The target was a bacterial protein containing a HicB-like antitoxin domain, from a toxin-antitoxin system, and the sequence used may be just one domain of it. The binding site combined a helical surface with neighboring loops and a short piece of strand.

Target sequence: MHQYVVIYERPEGALNWGAYVPDLPGCIAVGDSLDEVKAEMATAIALHLEALQRHGYAIPLPSSVAGTVSVA

The binder was an antibody Fv, which started as: VH: QVQLVQSGAEVKKPGASVKVSCKASGYTFTNSWIHWVRQAPGQGLEWMGYIAFKDGLAKYHQNFKDRVTMTRDTSISTAYMELSRLRSDDTAVYYCAREELSPNPPFDMDYWGQGTTVTVSS VL: DIVMSQSPSSLSASVGDRVTITCKSSQSLYISNLNINLLAWYQQKPGKSPKLLIYWGSILESGVPDRFSGSGSGTDFTLTISSLQPEDFATYYCQQDRSGTTFGQGTKLEIK

The two are predicted to dock like this:
């Protein structure tokens, strides 16, 4: 079992939420709400990994950690 | 918008080779594959293989593996299929088609080129 | 290779008819951990490239009219057109991607 960091974002000017996985380039999801995008990411990651395996690629191991820093 | 634009029709003699190009535009192709599918006159679709744009790794159907070479040039977003030792039964329309991981569903060919007619006649 | 068999090979129908086309695979196309079937349906009009209609057995591709639907699971799949329109006269192909890639032989839908 691997745990991948997911970044959820709503860029300036965007109407919807998006998400991406730093360790899986190209694995993204979009949705109307944060909860919707979170629900979609599990499926998106599973599909991405399955597609990589079927095409003969090694599965990238998780190598990212998310953190926050408080600033004024 | 996604587009796949193929090179023009070719007429060849048996024993020759043909190289068909497929220029991709309108998307980021790092996690995409270009499939090649052909269709002889009045016949169905026949999968030939694919190439990954990212690293140029190709997989070929067993029926073509000793005659086909698939390559790509990432600087011009173009994939190529070369079929050698042509026979009259290689006369067909040759299509390129895209498979993308995300945000589109993988495992399916969602966009197709317009087709390239290759005629092999003695 | 997984063999894909379509039925019928050809079909004549009138505008407004409900049409069904079947596709059978020699092996199951079901992926249990994803709960999907790796089966797609394509439409091809004469002189044109194929167009993706249905993926994962039953999901409609964006921009495809909802009169098209896909059903089935495992080895038996059906494409349905609920009310045939003039633009629907074409050849239809199923395609598996469970193990390699294989197309069915096609079903030609003609105007009656």
């Amino acid at each position: 079992m691997h745990q991948y960091v997911v970044i959820y974002e709503r860029p300036e000017g965007a109407l919807n939420w998006g998400a991406y996985v730093p360790d899986l380039p190209g694995c993204i999801a979009v949705g109307d709400s944060l909860d919707e995008v979170k629900a979609e990411m599990a499926t998106a990651i599973a599909l991405h990994l399955e597609a990589l395996q079927r095409h003969g690629y090694a599965i990238p191991l998780p190598s990212s950690v998310a953190g926050t820093v408080s600033v004024a | 918008q996604v587009q796949l634009v193929q090179s023009g029709a070719e007429v060849k003699k048996p024993g020759a080779s043909v190289k068909v190009s497929c220029k991709a535009s309108g998307y980021t192709f790092t996690n995409s594959w270009i499939h090649w599918v052909r269709q002889a006159p009045g016949q169905g679709l026949e999968w030939m293989g694919y190439i990954a744009f990212k690293d140029g790794l190709a997989k070929y159907h067993q029926n073509f593996k000793d005659r086909v070479t698939m390559t790509r040039d990432t600087s011009i977003s173009t994939a190529y299929m070369e079929l050698s030792r042509l026979r009259s039964d290689d006369t067909a329309v040759y299509y390129c088609a895209r498979e993308e991981l995300s945000p589109n569903p993988p495992f399916d060919m969602d966009y197709w080129g317009q087709g390239t007619t290759v005629t092999v006649s003695s | 290779d997984i063999v894909m068999s379509q039925s019928p090979s050809s079909l004549s129908a009138s505008v407004g008819d409900r049409v069904t086309i079947t596709c059978k695979s020699s092996q199951s196309l079901y992926i249990s951990n994803l709960n999907i079937n790796l089966l797609a349906w394509y439409q091809q009009k004469p002189g044109k490239s194929p167009k993706l209609l249905i993926y994962w057995g039953s999901i409609l591709e964006s921009g495809v009219p909802d009169r098209f639907s896909g059903s089935g699971s495992g080895t038996d799949f059906t494409l349905t057109i609920s009310s045939l329109q003039p633009e629907d006269f074409a050849t239809y192909y199923c395609q598996q991607d469970r193990s390699g890639t294989t197309f069915g032989q096609g079903t030609k839908l003609e105007i009656k």

Residues are numbered sequentially along each chain, not by an antibody convention. All structures and outcomes were computed rather than measured, so every effect on binding is a prediction.

In the starting model, the heavy chain met target Pro25 and Ile28, the helix from Leu47 to His55, and Tyr57 just beyond it. The light chain met target Ala46, Leu47, Glu50 and Arg54. Each variant was built on the current lead, meaning the best design so far, which at first was the starting Fv.

The first variant put tyrosine in place of heavy-chain Leu57, which lay against target Tyr57, and glycine in place of heavy-chain Phe107, which covered target Glu50, Ala51 and Arg54. The predicted effect was reduced target engagement, and the variant was dropped. No reliable bound arrangement emerged. Glycine has no side chain to cover the helix, a plausible cost, although the bulkier tyrosine could also have contributed.

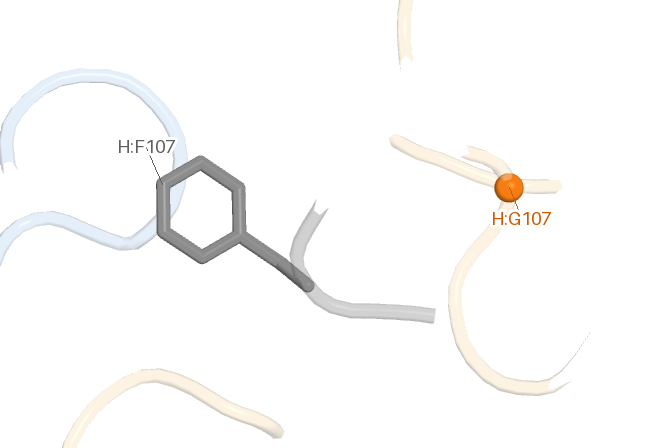
Glycine in place of heavy-chain Phe107, with the old binder overlaid on the new pose; close-ups show old side chains in gray, new ones in orange and any target residues in blue. Throughout, dashed lines are the polar contacts of just the one model drawn; a bond that most other predictions lack is treated as absent in the text.

Next came tryptophan in place of heavy-chain Leu57, beside target Tyr57, with glutamine in place of light-chain Ile31 and aspartate in place of light-chain Leu38, both of which grazed target Arg54. The prediction was a probable impairment, so the lead stood. The complex could not be modeled with confidence, leaving the cause open, though both variants so far had enlarged heavy-chain position 57.

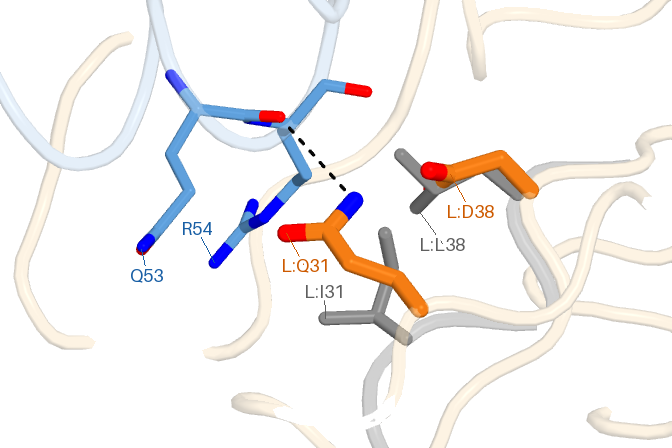
Glutamine and aspartate in place of light-chain Ile31 and Leu38, with target Gln53 and Arg54 and the old binder overlaid.

The third variant carried glutamate in place of heavy-chain Asn31, glutamine in place of heavy-chain Glu99 and asparagine in place of light-chain Arg98. Asn31 had hydrogen-bonded to the backbone of target Pro25, and Glu99 to target His55. Arg98 had bonded through its backbone to target Arg54 while holding a like charge near it. Modeled binding was worse than that of the current lead, which was kept. Without a dependable pose, the loss could not be assigned to any one replacement.

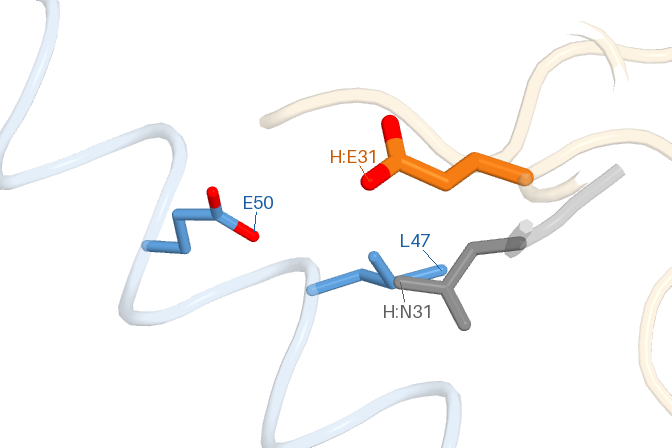
Glutamate in place of heavy-chain Asn31, with target Leu47 and Glu50 and the old binder overlaid.

Arginine in place of light-chain Leu38 was then paired with leucine in place of light-chain Arg98, changing two neighbors of target Arg54. With these replacements, predicted affinity rose sharply, and the variant became the current lead. Leu98 only brushed Arg54, and light-chain Ile31 settled against target Glu50. Heavy-chain Pro106 lost contact with target Ala51, as did heavy-chain Phe107 with target Glu50 and Arg54. Relieving repulsion at position 98 may have helped, but Arg38 brought its own positive charge near Arg54, so charge relief is an incomplete explanation.

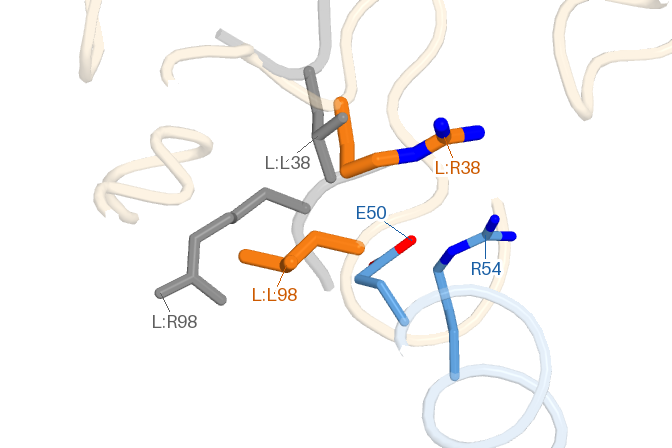
Arginine and leucine in place of light-chain Leu38 and Arg98, with target Glu50 and Arg54.

The next variant had leucine in place of heavy-chain Asn31, the partner of target Pro25, and aspartate in place of light-chain Asn33, which had no consistent target contact. Computed affinity was preserved, and the lead was unchanged. The leucine merely skimmed target Pro25 and Gly26, suggesting that the asparagine's hydrogen bond was dispensable.

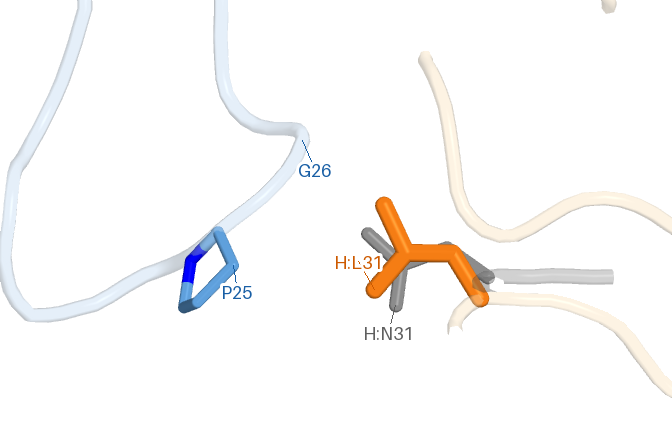
Leucine in place of heavy-chain Asn31, with target Pro25 and Gly26.

Aspartate in place of that same heavy-chain Asn31 came with threonine in place of light-chain Asp97, which in the current lead rested against target Arg54 and formed a salt bridge with it. Predicted engagement was greatly reduced, and neither replacement was kept. No trustworthy pose was found. Since position 31 had tolerated leucine, losing the salt bridge was the likelier cause, although a new negative charge near the target backbone could also have hurt.

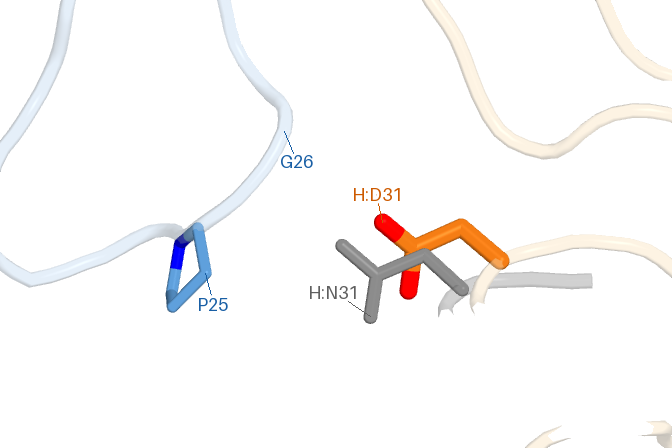
Aspartate in place of heavy-chain Asn31, with target Pro25 and Gly26.

Another variant put arginine in place of heavy-chain Glu99, which by now paired with target Arg54 as well as His55, and aspartate in place of heavy-chain Phe107, now resting on target Leu47. The models pointed to a severe impairment, and the lead stayed. The binding geometry was unresolved, but the chemistry suggests two penalties: a salt bridge turned into repulsion, and a charge set against a hydrophobic side chain.

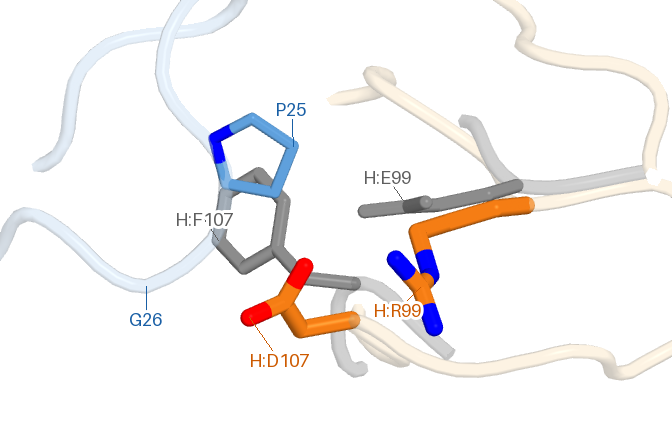
Arginine and aspartate in place of heavy-chain Glu99 and Phe107, with target Pro25 and Gly26 and the old binder overlaid.

Histidine in place of heavy-chain Trp33 was tried with phenylalanine in place of light-chain Leu34. The tryptophan had lain against target His55 and Tyr57, and the leucine against target Ala46, Leu47 and Glu50. Expected binding was far worse than that of the current lead, and the pair was discarded. No convincing complex emerged. Histidine may have covered too little surface, or phenylalanine may have crowded the helix.

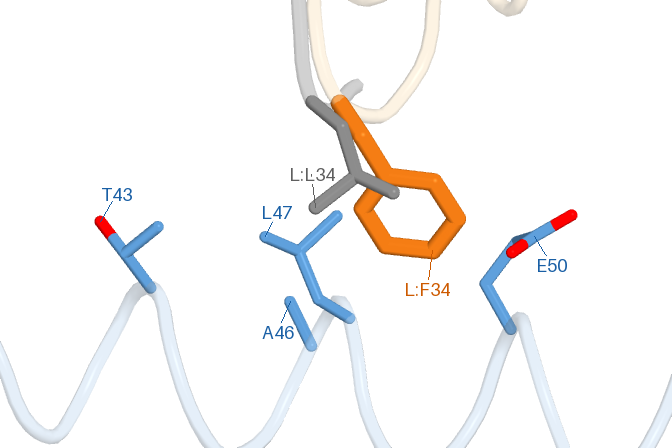
Phenylalanine in place of light-chain Leu34, with target Thr43, Ala46, Leu47 and Glu50.

The ninth variant combined phenylalanine in place of heavy-chain Ala52, tyrosine in place of heavy-chain Phe107 and leucine in place of light-chain Ile31. The old residues had, respectively, grazed target Tyr57 and leaned on target Leu47 and Glu50. Predicted affinity rose, making this the current lead. Tyr107 reached target Ala51 as well as Leu47, while Phe52 and Leu31 kept their predecessors' contacts. Heavy-chain Leu101 gained packing against target Leu52, as did light-chain Arg38 against target Arg54, although heavy-chain Tyr50 lost a hydrogen bond to target His55. Fuller coverage of the helix probably helped, but no single replacement could be credited.

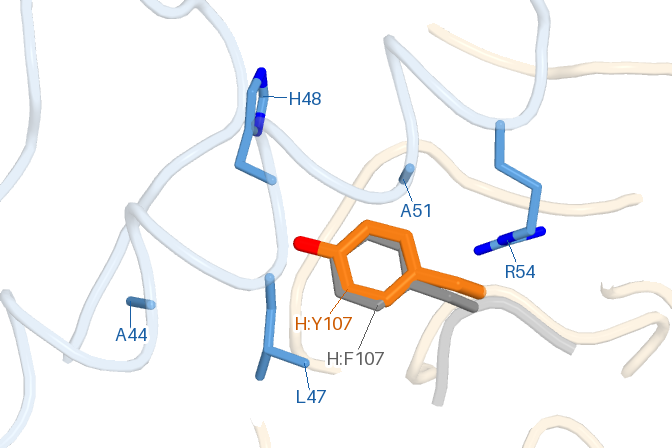
Tyrosine in place of heavy-chain Phe107, with target Ala44, Leu47, His48, Ala51 and Arg54.

Serine in place of heavy-chain Pro103, which sat on target Ile28, was then combined with glycine in place of heavy-chain Asn104, which had no lasting target contact. The prediction was a probable wash, so the lead was retained. Ser103 touched target Cys27 and Ile28 and hydrogen-bonded to the Ile28 backbone, while heavy-chain Tyr50 and Glu99 added contacts with target His55. These additions brought no clear benefit, perhaps because glycine made the loop more flexible.

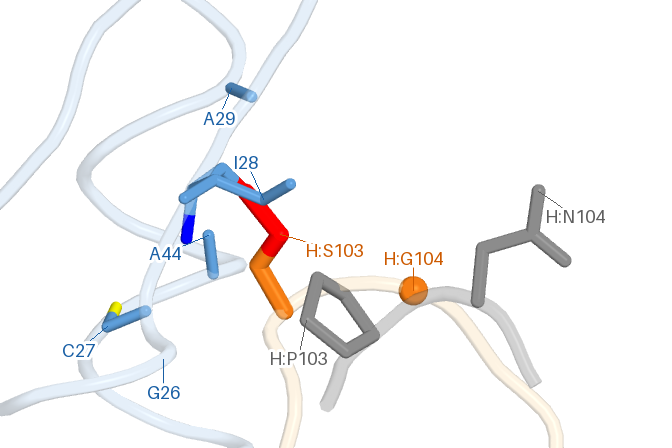
Serine and glycine in place of heavy-chain Pro103 and Asn104, with target Gly26, Cys27 and Ile28.

Serine in place of heavy-chain Pro103 appeared again, now with serine in place of heavy-chain Pro105, which had no regular target partner, and leucine in place of light-chain Ile36, which brushed target Leu47. Computed affinity climbed, and all three replacements entered the current lead. Ser103 lay against target Ile28, bonded to its backbone and also made a backbone-to-backbone hydrogen bond with target Gly26. The other two positions gained no contacts. Unlike proline, serine has a backbone NH and a hydroxyl, both suited to exposed target backbone. Given the previous variant, however, any benefit seemed to depend on the accompanying replacements.

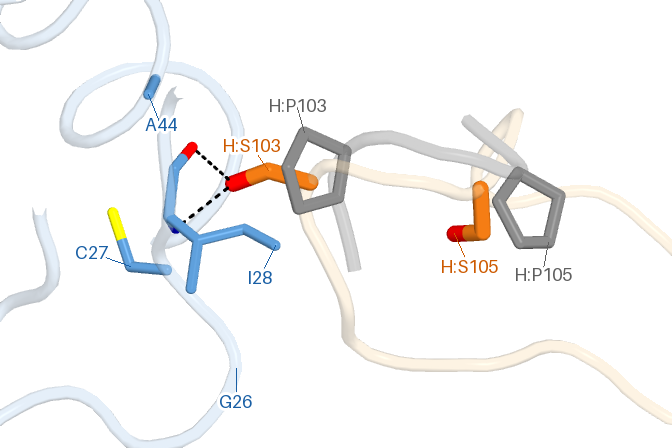
Serines in place of heavy-chain Pro103 and Pro105, with target Gly26, Cys27, Ile28 and Ala44.

Three heavy-chain replacements followed: glutamine in place of Trp33, methionine in place of Asp55 and phenylalanine in place of Ser103. Trp33 had covered target His55 and Tyr57, Asp55 had touched and hydrogen-bonded to that tyrosine, and Ser103 had bonded to target Gly26 and Ile28. Predicted engagement was much reduced, and the lead held. The binder could not be placed reliably. Lost aromatic packing and lost side-chain hydrogen bonds were both plausible causes.

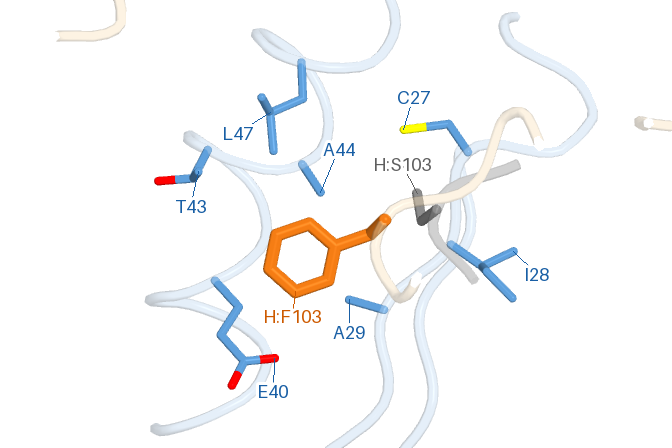
Phenylalanine in place of heavy-chain Ser103, with target residues including Cys27, Ile28, Ala29 and Ala44.

The next variant put glutamine in place of heavy-chain Asn31, leucine in place of heavy-chain Trp33 and tryptophan in place of light-chain Leu98. On the target, Asn31 had bonded to Pro25, Trp33 had covered His55 and Tyr57, and Leu98 had grazed Arg54. The models indicated a probable impairment, and the variant was set aside. Each new residue kept the old partners, and heavy-chain Ser102 and Tyr107 gained hydrogen bonds to target Gly26 and His48, respectively. However, heavy-chain Asp55 lost its bond to target Tyr57, and heavy-chain Leu101 left target His48 and Leu52. The large tryptophan ring at position 33 may have helped position these neighbors.

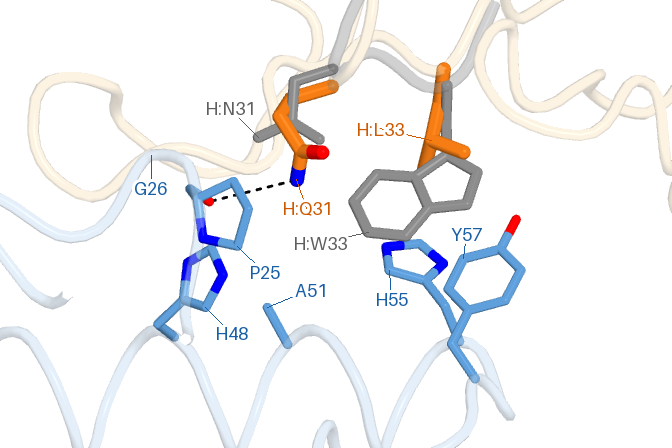
Glutamine and leucine in place of heavy-chain Asn31 and Trp33, with target residues including Pro25, His55 and Tyr57.

Asparagine in place of heavy-chain Tyr50, which leaned on target His55, came with methionine in place of heavy-chain Lys54, which skimmed target Pro25. Modeled binding was on par with that of the current lead, which remained. Asn50 scarcely reached His55, Met54 had no stable contact, and heavy-chain Lys59 lost its bond to the His55 backbone. Neighbors may have compensated, since heavy-chain Trp33 and Glu99 added contacts with His55 and heavy-chain Leu57 met target Tyr57.

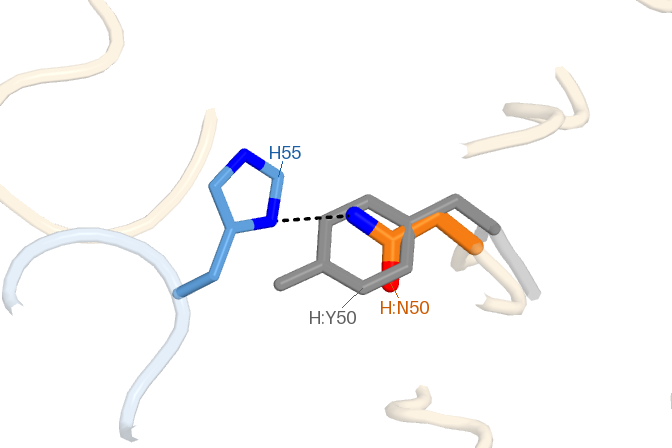
Asparagine in place of heavy-chain Tyr50, with target His55.

Another variant carried proline in place of heavy-chain Tyr50, isoleucine in place of heavy-chain Asp55 and valine in place of light-chain Asp97, the respective partners of target His55, Tyr57 and Arg54. Predicted affinity fell steeply, and nothing was carried forward. No credible pose resulted. Isoleucine and valine cannot reproduce the aspartates' hydrogen bond and salt bridge, and proline may have distorted the backbone at a position that had accepted asparagine.

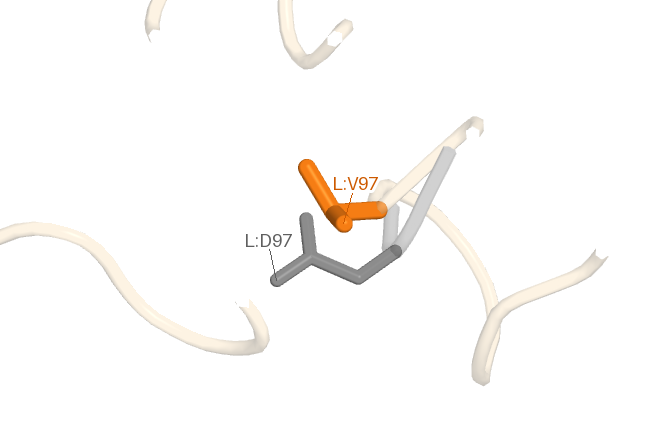
Valine in place of light-chain Asp97, with the old binder overlaid on the new pose.

Arginine in place of heavy-chain Trp33, which covered target His55 and Tyr57, was paired with phenylalanine in place of heavy-chain Ser103, the partner of target Gly26 and Ile28. Computed affinity dropped a long way, leaving the lead intact. The bound arrangement was again uncertain. As when these positions had changed together before, lost ring packing, crowding at the target strand or both could have been responsible.

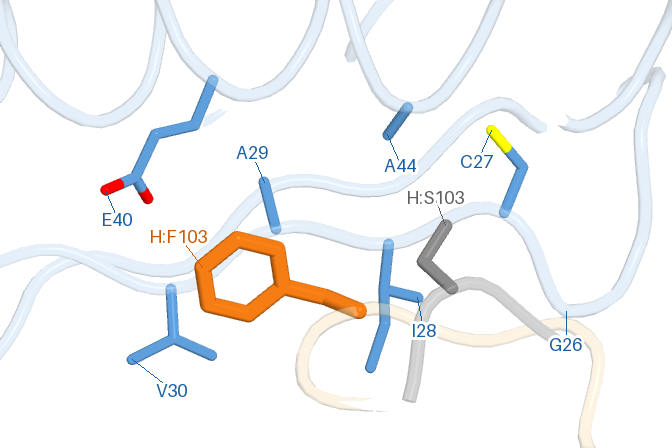
Phenylalanine in place of heavy-chain Ser103, with target residues including Gly26, Cys27, Ile28 and Ala29.

The best design overall was the eleventh variant, predicted to bind far better than the starting Fv and with a confidently modeled interface. It had acquired heavy-chain Phe52, Ser103, Ser105 and Tyr107, and light-chain Leu31, Leu36, Arg38 and Leu98.

Final sequence: VH: QVQLVQSGAEVKKPGASVKVSCKASGYTFTNSWIHWVRQAPGQGLEWMGYIFFKDGLAKYHQNFKDRVTMTRDTSISTAYMELSRLRSDDTAVYYCAREELSSNSPYDMDYWGQGTTVTVSS VL: DIVMSQSPSSLSASVGDRVTITCKSSQSLYLSNLNLNRLAWYQQKPGKSPKLLIYWGSILESGVPDRFSGSGSGTDFTLTISSLQPEDFATYYCQQDLSGTTFGQGTKLEIK

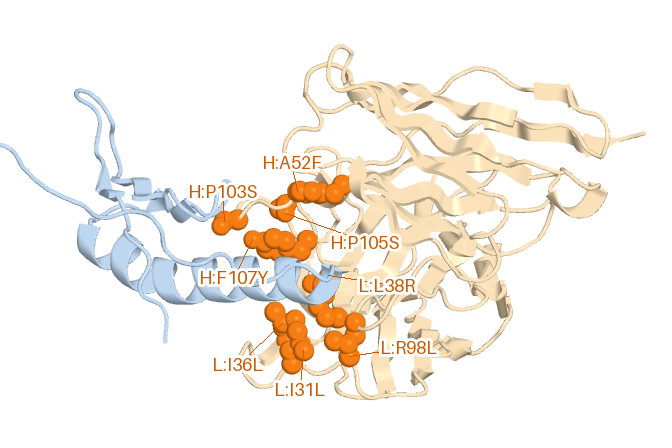
The whole final complex, with the target pale blue, the binder pale orange and side chains that differ from the start as orange spheres.

For this target, the predictions favored acidic partners for target Arg54, supplied by heavy-chain Glu99 and light-chain Asp97, with light-chain Arg38 and Leu98 favored nearby as a pair. Along the helix they favored hydrophobic and aromatic cover from heavy-chain Leu101 and Tyr107 and light-chain Leu31, Leu34 and Trp56. Around target His55 and Tyr57, they favored the large ring of heavy-chain Trp33, accompanied by heavy-chain Phe52 and hydrogen-bonding Asp55. Against the backbone of target Gly26 and Ile28, they favored a small hydrogen-bonding residue at heavy-chain position 103, in the company of heavy-chain Ser105 and light-chain Leu36.

Heavy-chain positions 31, 50 and 54 appeared to tolerate some change. The predictions disfavored variants that removed the acidic partners, replaced heavy-chain Trp33, stripped the ring from heavy-chain position 107, or put bulky aromatics at heavy-chain positions 57 and 103 or light-chain position 34. Because every variant combined replacements, each of these preferences remains an inference.